# Nanobody variants against a winged helix-turn-helix protein

The target is a winged helix-turn-helix protein.

Target sequence: MSTLNNENLLKPKSQQERVIAVCSDGKYRTLDDIQREIKKRFNQFDTTPAISAKLRETGRLFKYGYVKDKYHKINEKTKKACYYYTLKRVSNERS

Starting nanobody, numbered sequentially along the chain: QVQLVESGGGLVQAGGSLRLSCAASGNLRSIHNVGWYRQTPGSQRELVATIEAKNGRFAGNTNYVDSVKGRFTISGDNAKNTVYLQMSSLKPEDTAVYYCNLEEEGPDGYYDYDYWGQGTQVTVSS

The predicted pose of the binder on its target:
């Protein structure tokens, strides 16, 4: 039975695991921030479209025990939204 | 644009059942996920269940938080563009305002909109 553990988060074996490792610490990040953190921690380049796709894979995230949470800010001059993402534990008892 | 309307809430005794409906209209082609959430006063909105969507259809994969597994079922009726939450074995702890959420995603996060309904109150008496 597959479970995500601390060794997998330190040495992720897939794009999905890299995204989870970066996004599961309670901080909200843009896709660009997630990409930079993946490169920093794992010396891997994941494109922002690929990261976004992994965050949309709701069923796979649930199997790892995570659910996506997000918010956005509107740039007042351009009227464009900028989105921030995190992954929360599905069965988290609190914090 | 996407519009949605929730219905089906009400007052029910513990052990009872309710079926919530989320009727969607507009262009659903870019909707990739539908969720039911609930919220009590003073708390953040929490996820209850999800169903995946693709190409305007509510496609197969469903997920539930542990507190509702075995009691709640999320499903879709693509002919009516409607997602349901069948709630059974209701408990006072299920009392909340229930919201339907549709997620619309664009490339590289240029837009990643949530569409929310107005909410429908579910009250479970002991």
């Amino acid at each position: 039975m597959s479970t995500l553990n601390n060794e997998n988060l330190l040495k992720p074996k897939s794009q999905q695991e890299r995204v989870i490792a970066v996004c599961s610490d309670g901080k909200y990040r843009t896709l660009d921030d997630i990409q930079r953190e993946i490169k920093k921690r794992f010396n891997q380049f994941d494109t922002t479209p690929a990261i976004s796709a992994k965050l949309r894979e709701t069923g796979r995230l649930f199997k790892y025990g995570y659910v996506k949470d997000k918010y956005h800010k509107i740039n007042e001059k351009t009227k464009k939204a900028c989105y921030y993402y995190t992954l929360k534990r599905v069965s988290n008892e609190r914090s | 644009q996407v519009q949605l309307v929730e219905s089906g809430g009400g007052l029910v005794q513990a052990g009872g059942s309710l079926r919530l409906s989320c009727a969607a209209s507009g262009n659903l082609r870019s909707i990739h996920n539908v969720g039911w959430y609930r919220q009590t006063p003073g708390s953040q909105r929490e996820l209850v269940a999800t169903i995946e969507a693709k190409n305007g259809r509510f496609a197969g994969n469903t997920n539930y938080v542990d507190s509702v597994k075995g009691r709640f079922t999320i499903s879709g009726d693509n002919a009516k563009n409607t997602v349901y939450l069948q709630m059974s074995s209701l408990k006072p702890e299920d009392t909340a305002v229930y919201y339907c959420n549709l997620e619309e995603e664009g490339p590289d996060g240029y837009y990643d909109y949530d569409y929310w309904g107005q909410g429908t109150q579910v009250t479970v008496s002991s």

All structures and effects here come from comparing computationally predicted interfaces, and none has been measured.

## 1. p.His32Tyr

The edit p.His32Tyr, in the binder's CDR1, increases predicted affinity. The histidine lies against Arg56 on a target helix. Tyrosine keeps that contact and adds a hydrogen bond to target Lys68, on a strand. Its longer reach and terminal hydroxyl probably let it span the two elements. This variant replaces the starting design as the reference, on which the next edit is made.

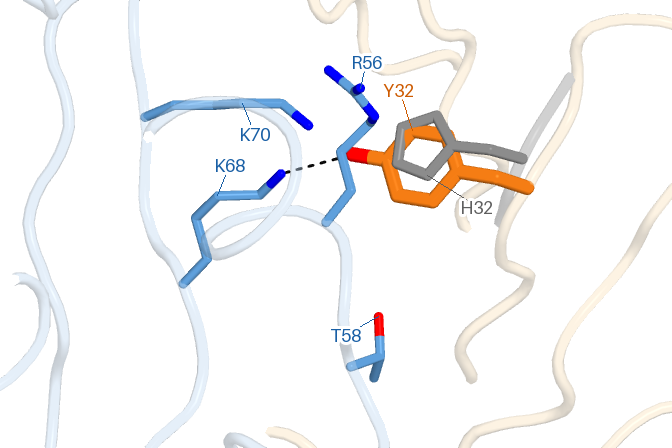
The p.His32Tyr site, with the old side chain in gray, the new one in orange, and target Arg56, Thr58, Lys68 and Lys70 in blue. Throughout, dashed lines are the polar contacts of just the one model drawn; the discussion ignores those that don't recur across predictions.

## 2. p.Tyr111Asn

In CDR3, p.Tyr111Asn leaves predicted affinity about the same. Either side chain rests against target Tyr83, so that contact does not seem to need a ring. The backbone of binder Gly109 gains a hydrogen bond to target Arg56, and binder Tyr110 meets target Pro49, but with no net benefit. The reference keeps Tyr111.

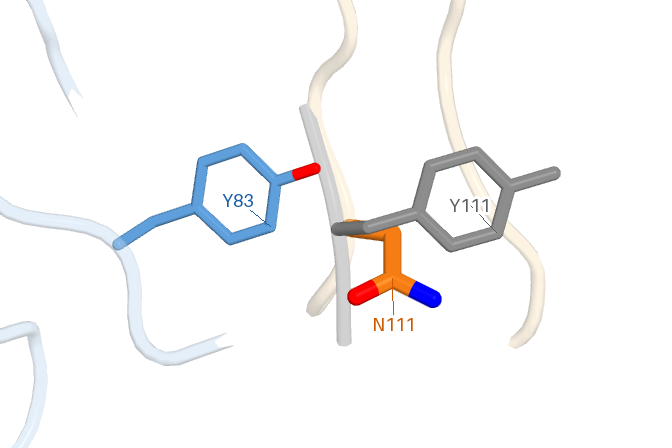
The edit p.Tyr111Asn beside target Tyr83.

## 3. p.Asp112Lys

One residue along CDR3, p.Asp112Lys brings a large predicted loss. The aspartate forms salt bridges with target Lys68 and Lys70, makes a backbone hydrogen bond to Lys70, and sits against target Tyr85. With lysine here, the nanobody cannot be placed reliably on the target, so there are no new contacts to interpret. Repulsion from the target's lysines is the likely cause, and Asp112 stays.

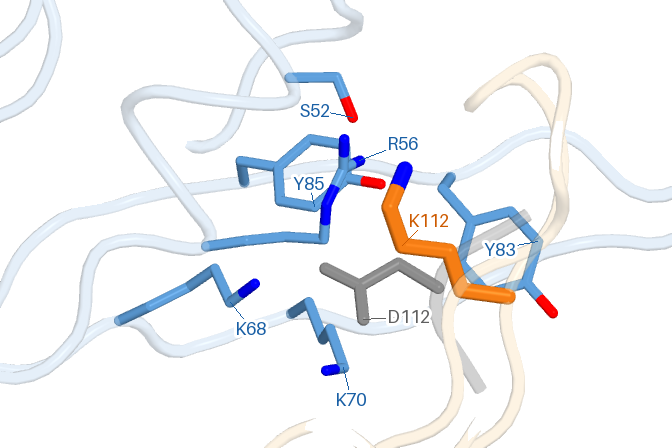
The p.Asp112Lys variant laid onto the reference pose, with target Ser52, Arg56, Lys68, Lys70, Tyr83 and Tyr85.

## 4. p.Tyr113Pro

With p.Tyr113Pro, also in CDR3, predicted affinity increases. The tyrosine leans on target His72, whereas proline only grazes target Lys70 and Tyr83, and binder Asp114 loses its salt bridge to Lys70. These contacts do not explain the gain. Proline restricts the backbone and may hold the loop in a useful shape next to Asp112. The reference now carries Tyr32 and Pro113.

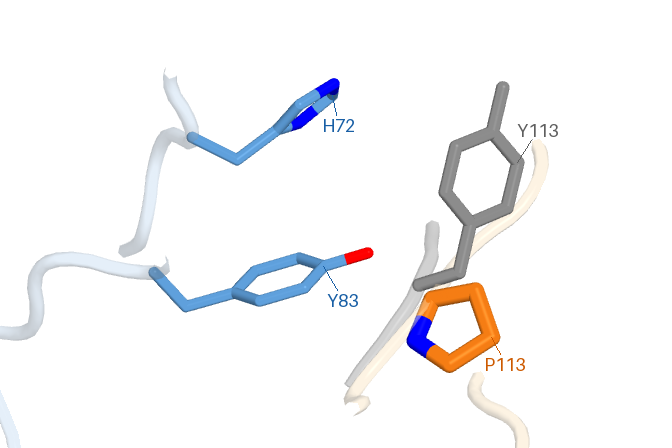
The edit p.Tyr113Pro with target His72 and Tyr83.

## 5. p.Asp112Gly

Predicted affinity decreases sharply with the CDR3 edit p.Asp112Gly. In the current reference, the aspartate pairs with target Lys68 and Lys70, fits against target Tyr83 and Tyr85, and hydrogen-bonds to Tyr85. The glycine variant yields no dependable binding arrangement. Since glycine adds no positive charge, simply losing the aspartate's interactions may be enough, though a more flexible loop could contribute. The edit is dropped.

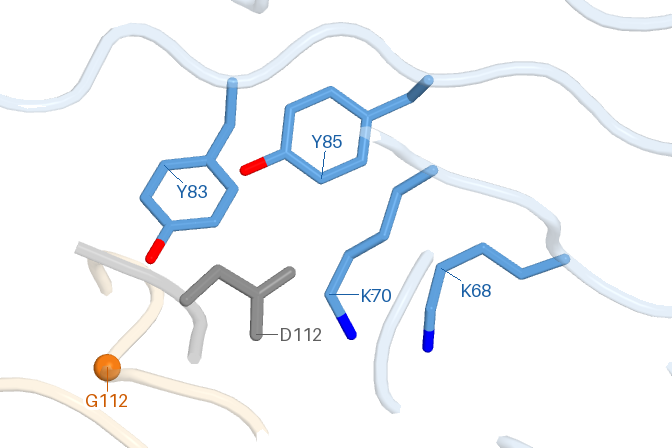
The p.Asp112Gly site among target Lys68, Lys70, Tyr83 and Tyr85.

## 6. p.Tyr32His

Restoring the original CDR1 residue with p.Tyr32His gives a predicted loss. Histidine still touches target Arg56 but lacks the hydrogen bond to target Lys68. Elsewhere, binder Glu103 loses its salt bridge to target Lys70, binder Tyr110 its hydrogen bond to target Asp32, and binder Asp66 its contact with target Asn92. A new contact between binder Val65 and target Phe62 does not compensate. This agrees with the first variant, and Tyr32 is retained.

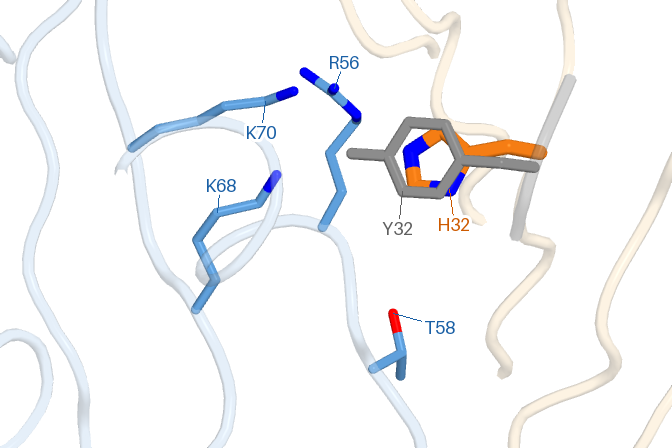
The edit p.Tyr32His near target Arg56, Thr58, Lys68 and Lys70.

## 7. p.Pro113Asp

Back in CDR3, p.Pro113Asp decreases predicted affinity. Aspartate engages target Tyr83 more closely than proline does and forms a hydrogen bond with it. However, the hydrogen bonds from binder Gln44 to target Lys88 and from binder Tyr110 to target Asp32 disappear. Proline has now outperformed both tyrosine and aspartate while touching the target less, which suggests that loop shape matters more here than direct contact. Pro113 remains.

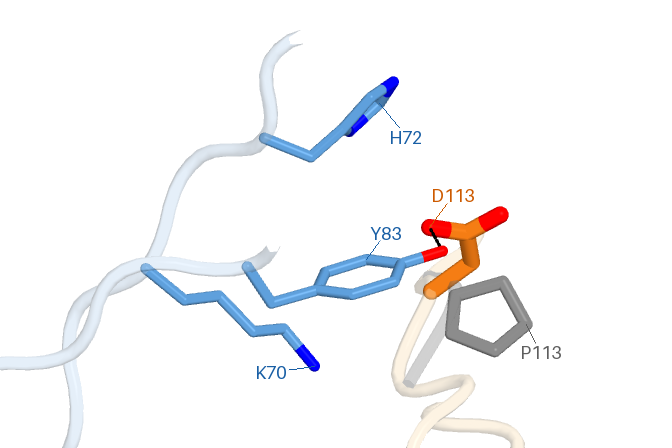
The p.Pro113Asp site with target Lys70, His72 and Tyr83.

## 8. p.Asp112Asn

The CDR3 edit p.Asp112Asn produces a large predicted loss. Asparagine preserves the backbone hydrogen bond to target Lys70 and the hydrogen bond to target Tyr85. It gives up the salt bridges to Lys68 and Lys70 and the close packing around them, and binder Asp66 parts from target Asn92. Because the amide is nearly the same size as the carboxylate, this points to negative charge as the property that matters. The reference is unchanged.

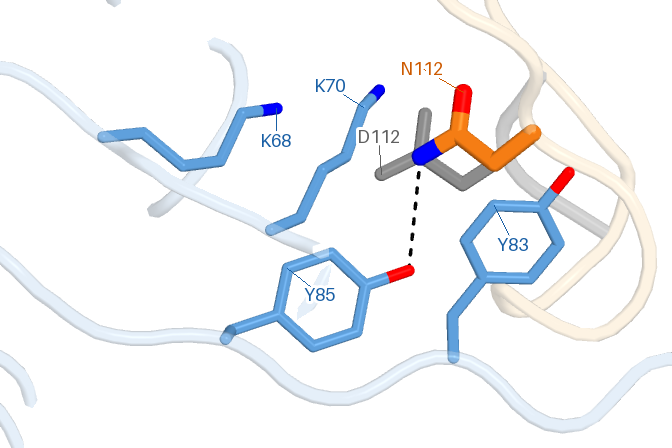
The edit p.Asp112Asn alongside target Lys68, Lys70, Tyr83 and Tyr85.

## 9. p.Glu52Leu

In CDR2, p.Glu52Leu makes no appreciable difference to predicted affinity. Glutamate just brushes target Gly59, and leucine makes similarly faint contact with target Thr58. In this reference the position appears too peripheral for a swap from charged to hydrophobic to matter. Glu52 is kept.

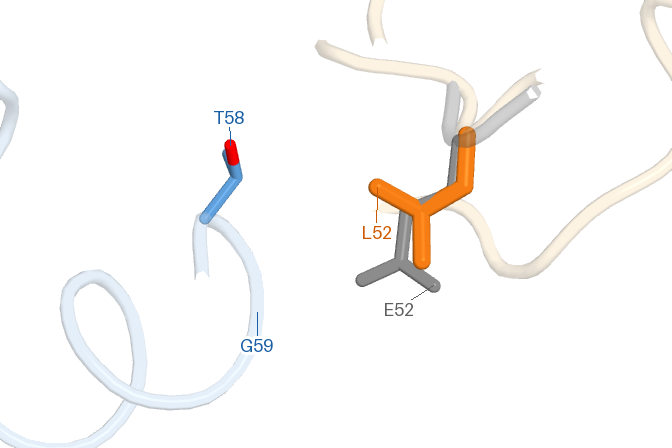
The p.Glu52Leu site next to target Thr58 and Gly59.

## 10. p.Asp112Phe

With p.Asp112Phe in CDR3, predicted affinity decreases steeply. The ring only skims target Lys70 and Tyr83, replacing none of the aspartate's salt bridges or hydrogen bonds. Binder Asp114 trades its packing against Lys70 for a salt bridge, while binder Asp66 and Tyr110 lose their links to target Asn92 and Asp32, respectively. Apparently neither aromatic bulk nor a nearby acid can stand in for Asp112, which stays.

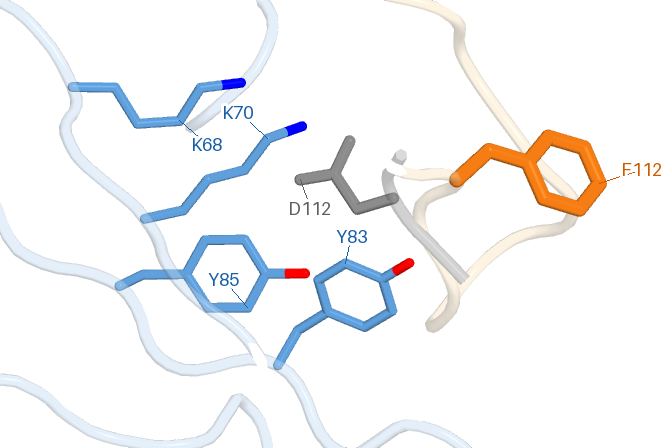
The edit p.Asp112Phe with target Lys68, Lys70, Tyr83 and Tyr85.

## 11. p.Glu103Leu

Earlier in CDR3, p.Glu103Leu causes a large predicted loss. The glutamate forms salt bridges with target Lys68 and Lys70, the same lysines that binder Asp112 engages. Leucine finds no consistent partner, and binder Thr50 loses contact with target Thr58. This basic patch seems to need both acids, so the reference retains Glu103.

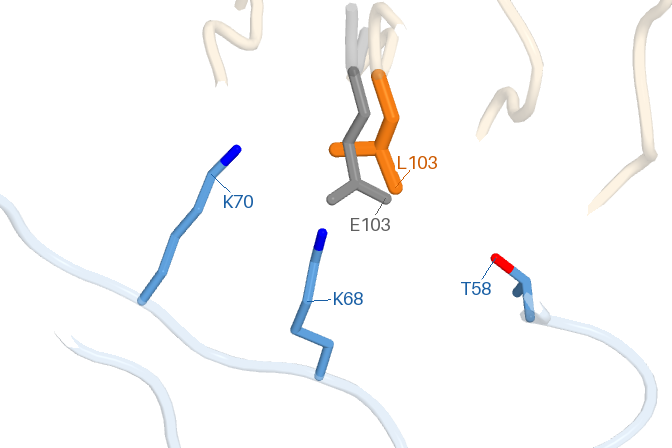
The p.Glu103Leu site near target Thr58, Lys68 and Lys70.

## 12. p.Tyr111Phe

Predicted affinity is essentially unchanged by p.Tyr111Phe in CDR3. The tyrosine makes only marginal contact with target Tyr83 in this reference, and phenylalanine settles more fully against it. Taken with the asparagine variant, this suggests that neither the hydroxyl nor the ring is essential. The edit is not carried forward.

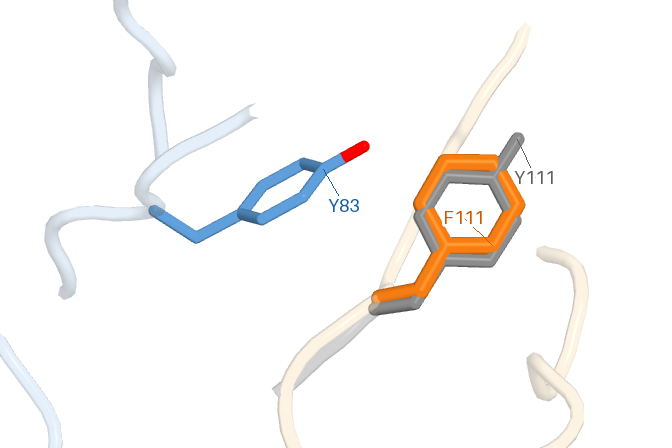
The edit p.Tyr111Phe next to target Tyr83.

## 13. p.Glu103Arg

The CDR3 edit p.Glu103Arg greatly decreases predicted affinity. It puts a positive charge where glutamate pairs with target Lys68 and Lys70, and no trustworthy model of the complex emerges. Repulsion is plausible, although the leucine variant suggests that removing the acid is already costly. Glu103 stays.

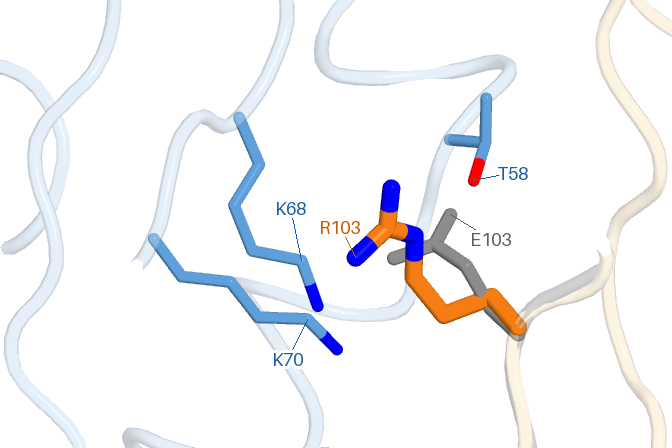
The p.Glu103Arg variant laid onto the reference pose, with target Thr58, Lys68 and Lys70.

## 14. p.Thr50Phe

In CDR2, p.Thr50Phe gives a predicted gain. Threonine reaches only target Thr58, while phenylalanine covers Thr58, Gly59 and Phe62 along the helix. Having no side chain, Gly59 probably leaves room for a ring to lie flat.

The surroundings adjust too. Binder Tyr32 and Asn33 gain hydrogen bonds to target Lys70 and Thr58, respectively, and binder Glu52 closes in on Gly59. Binder Asp112 gives up its salt bridge to target Lys68 and its contact with target Tyr83. Phe50 joins Tyr32 and Pro113 in the reference.

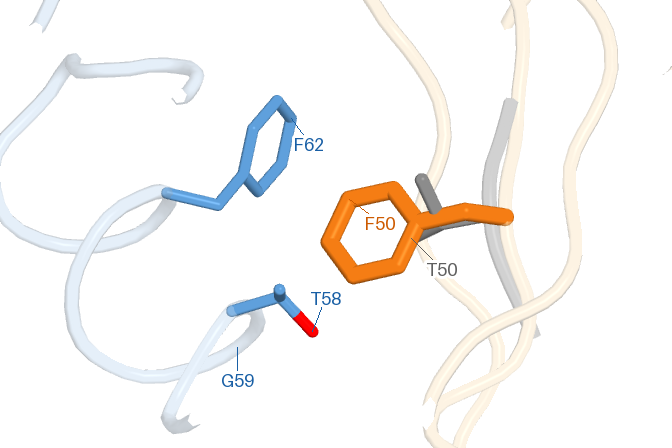
The p.Thr50Phe site with target Thr58, Gly59 and Phe62.

## 15. p.Glu105Asp

Shortening a CDR3 acid with p.Glu105Asp leaves predicted affinity about level. Aspartate keeps the salt bridge to target Arg56 but no longer lies against that residue. Arg56 picks up a backbone hydrogen bond with binder Tyr111 and a salt bridge with binder Asp112, which also regains contact with target Tyr83. These changes may offset the lost packing. The reference keeps Glu105.

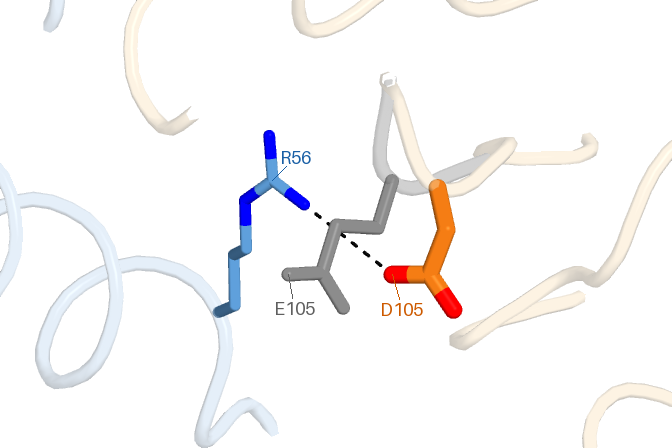
The edit p.Glu105Asp beside target Arg56.

## 16. p.Phe50Ile

The CDR2 edit p.Phe50Ile leads to a large predicted loss. Isoleucine still meets target Thr58 and Phe62 but misses Gly59. Binder Glu52 also loses Gly59, and binder Tyr32 loses its hydrogen bond to target Lys70. Binder Asp112 recovers its contacts with target Lys68 and Tyr83, which is not enough. Hydrophobicity alone seems insufficient, perhaps because a branched chain cannot cover the helix as a flat ring does. Phe50 is retained.

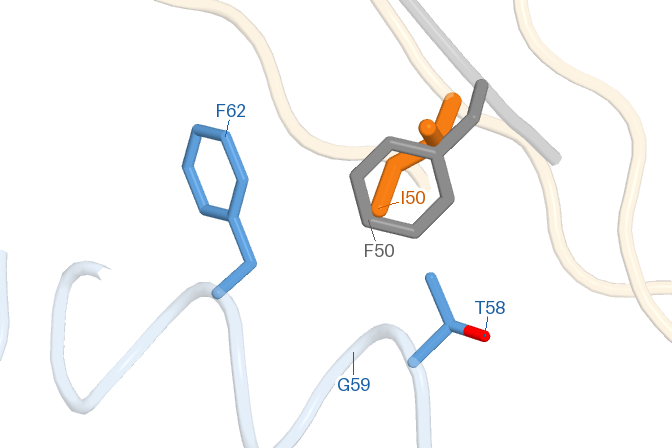
The p.Phe50Ile site with target Thr58, Gly59 and Phe62.

## The final design and what the target favors

The best design is variant 14, which combines p.His32Tyr, p.Thr50Phe and p.Tyr113Pro. It shows a large predicted gain over the starting nanobody, and its interface is modelled with confidence.

Final sequence: QVQLVESGGGLVQAGGSLRLSCAASGNLRSIYNVGWYRQTPGSQRELVAFIEAKNGRFAGNTNYVDSVKGRFTISGDNAKNTVYLQMSSLKPEDTAVYYCNLEEEGPDGYYDPDYWGQGTQVTVSS

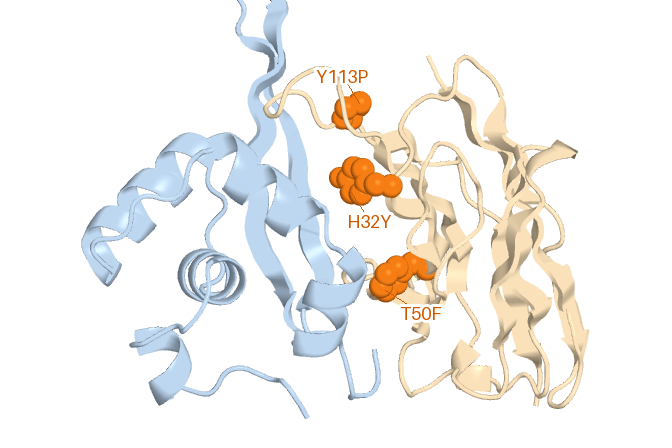
The whole final complex, with the target in pale blue, the binder in pale orange, and side chains that differ from the start as orange spheres.

Above all, the predictions favor negative charge facing the target's strand residues Lys68 and Lys70, supplied by binder Glu103 and Asp112. They also favor a tyrosine at binder position 32, which rests on target Arg56 and hydrogen-bonds to those lysines. At binder position 50 they prefer an aromatic ring spread over target Thr58, Gly59 and Phe62, and at position 113 a proline, probably for its effect on CDR3 shape.

Other binder positions look more forgiving. Either acid at 105 pairs with target Arg56, and 111 accepts tyrosine, phenylalanine or asparagine. Position 52 tolerates leucine, though this is tested only before Phe50 brings it closer to the target. Binder Leu47 and Asn63 contact target Phe62, and binder Tyr110 engages target Leu31, Asp32 and Thr48, but no variant tests their importance.

The changes to avoid in the binder, according to the predictions, are neutral or positive residues at 103 and 112, even one as similar as asparagine is to aspartate. Isoleucine at 50, histidine at 32, and tyrosine or aspartate in place of Pro113 are also disfavored.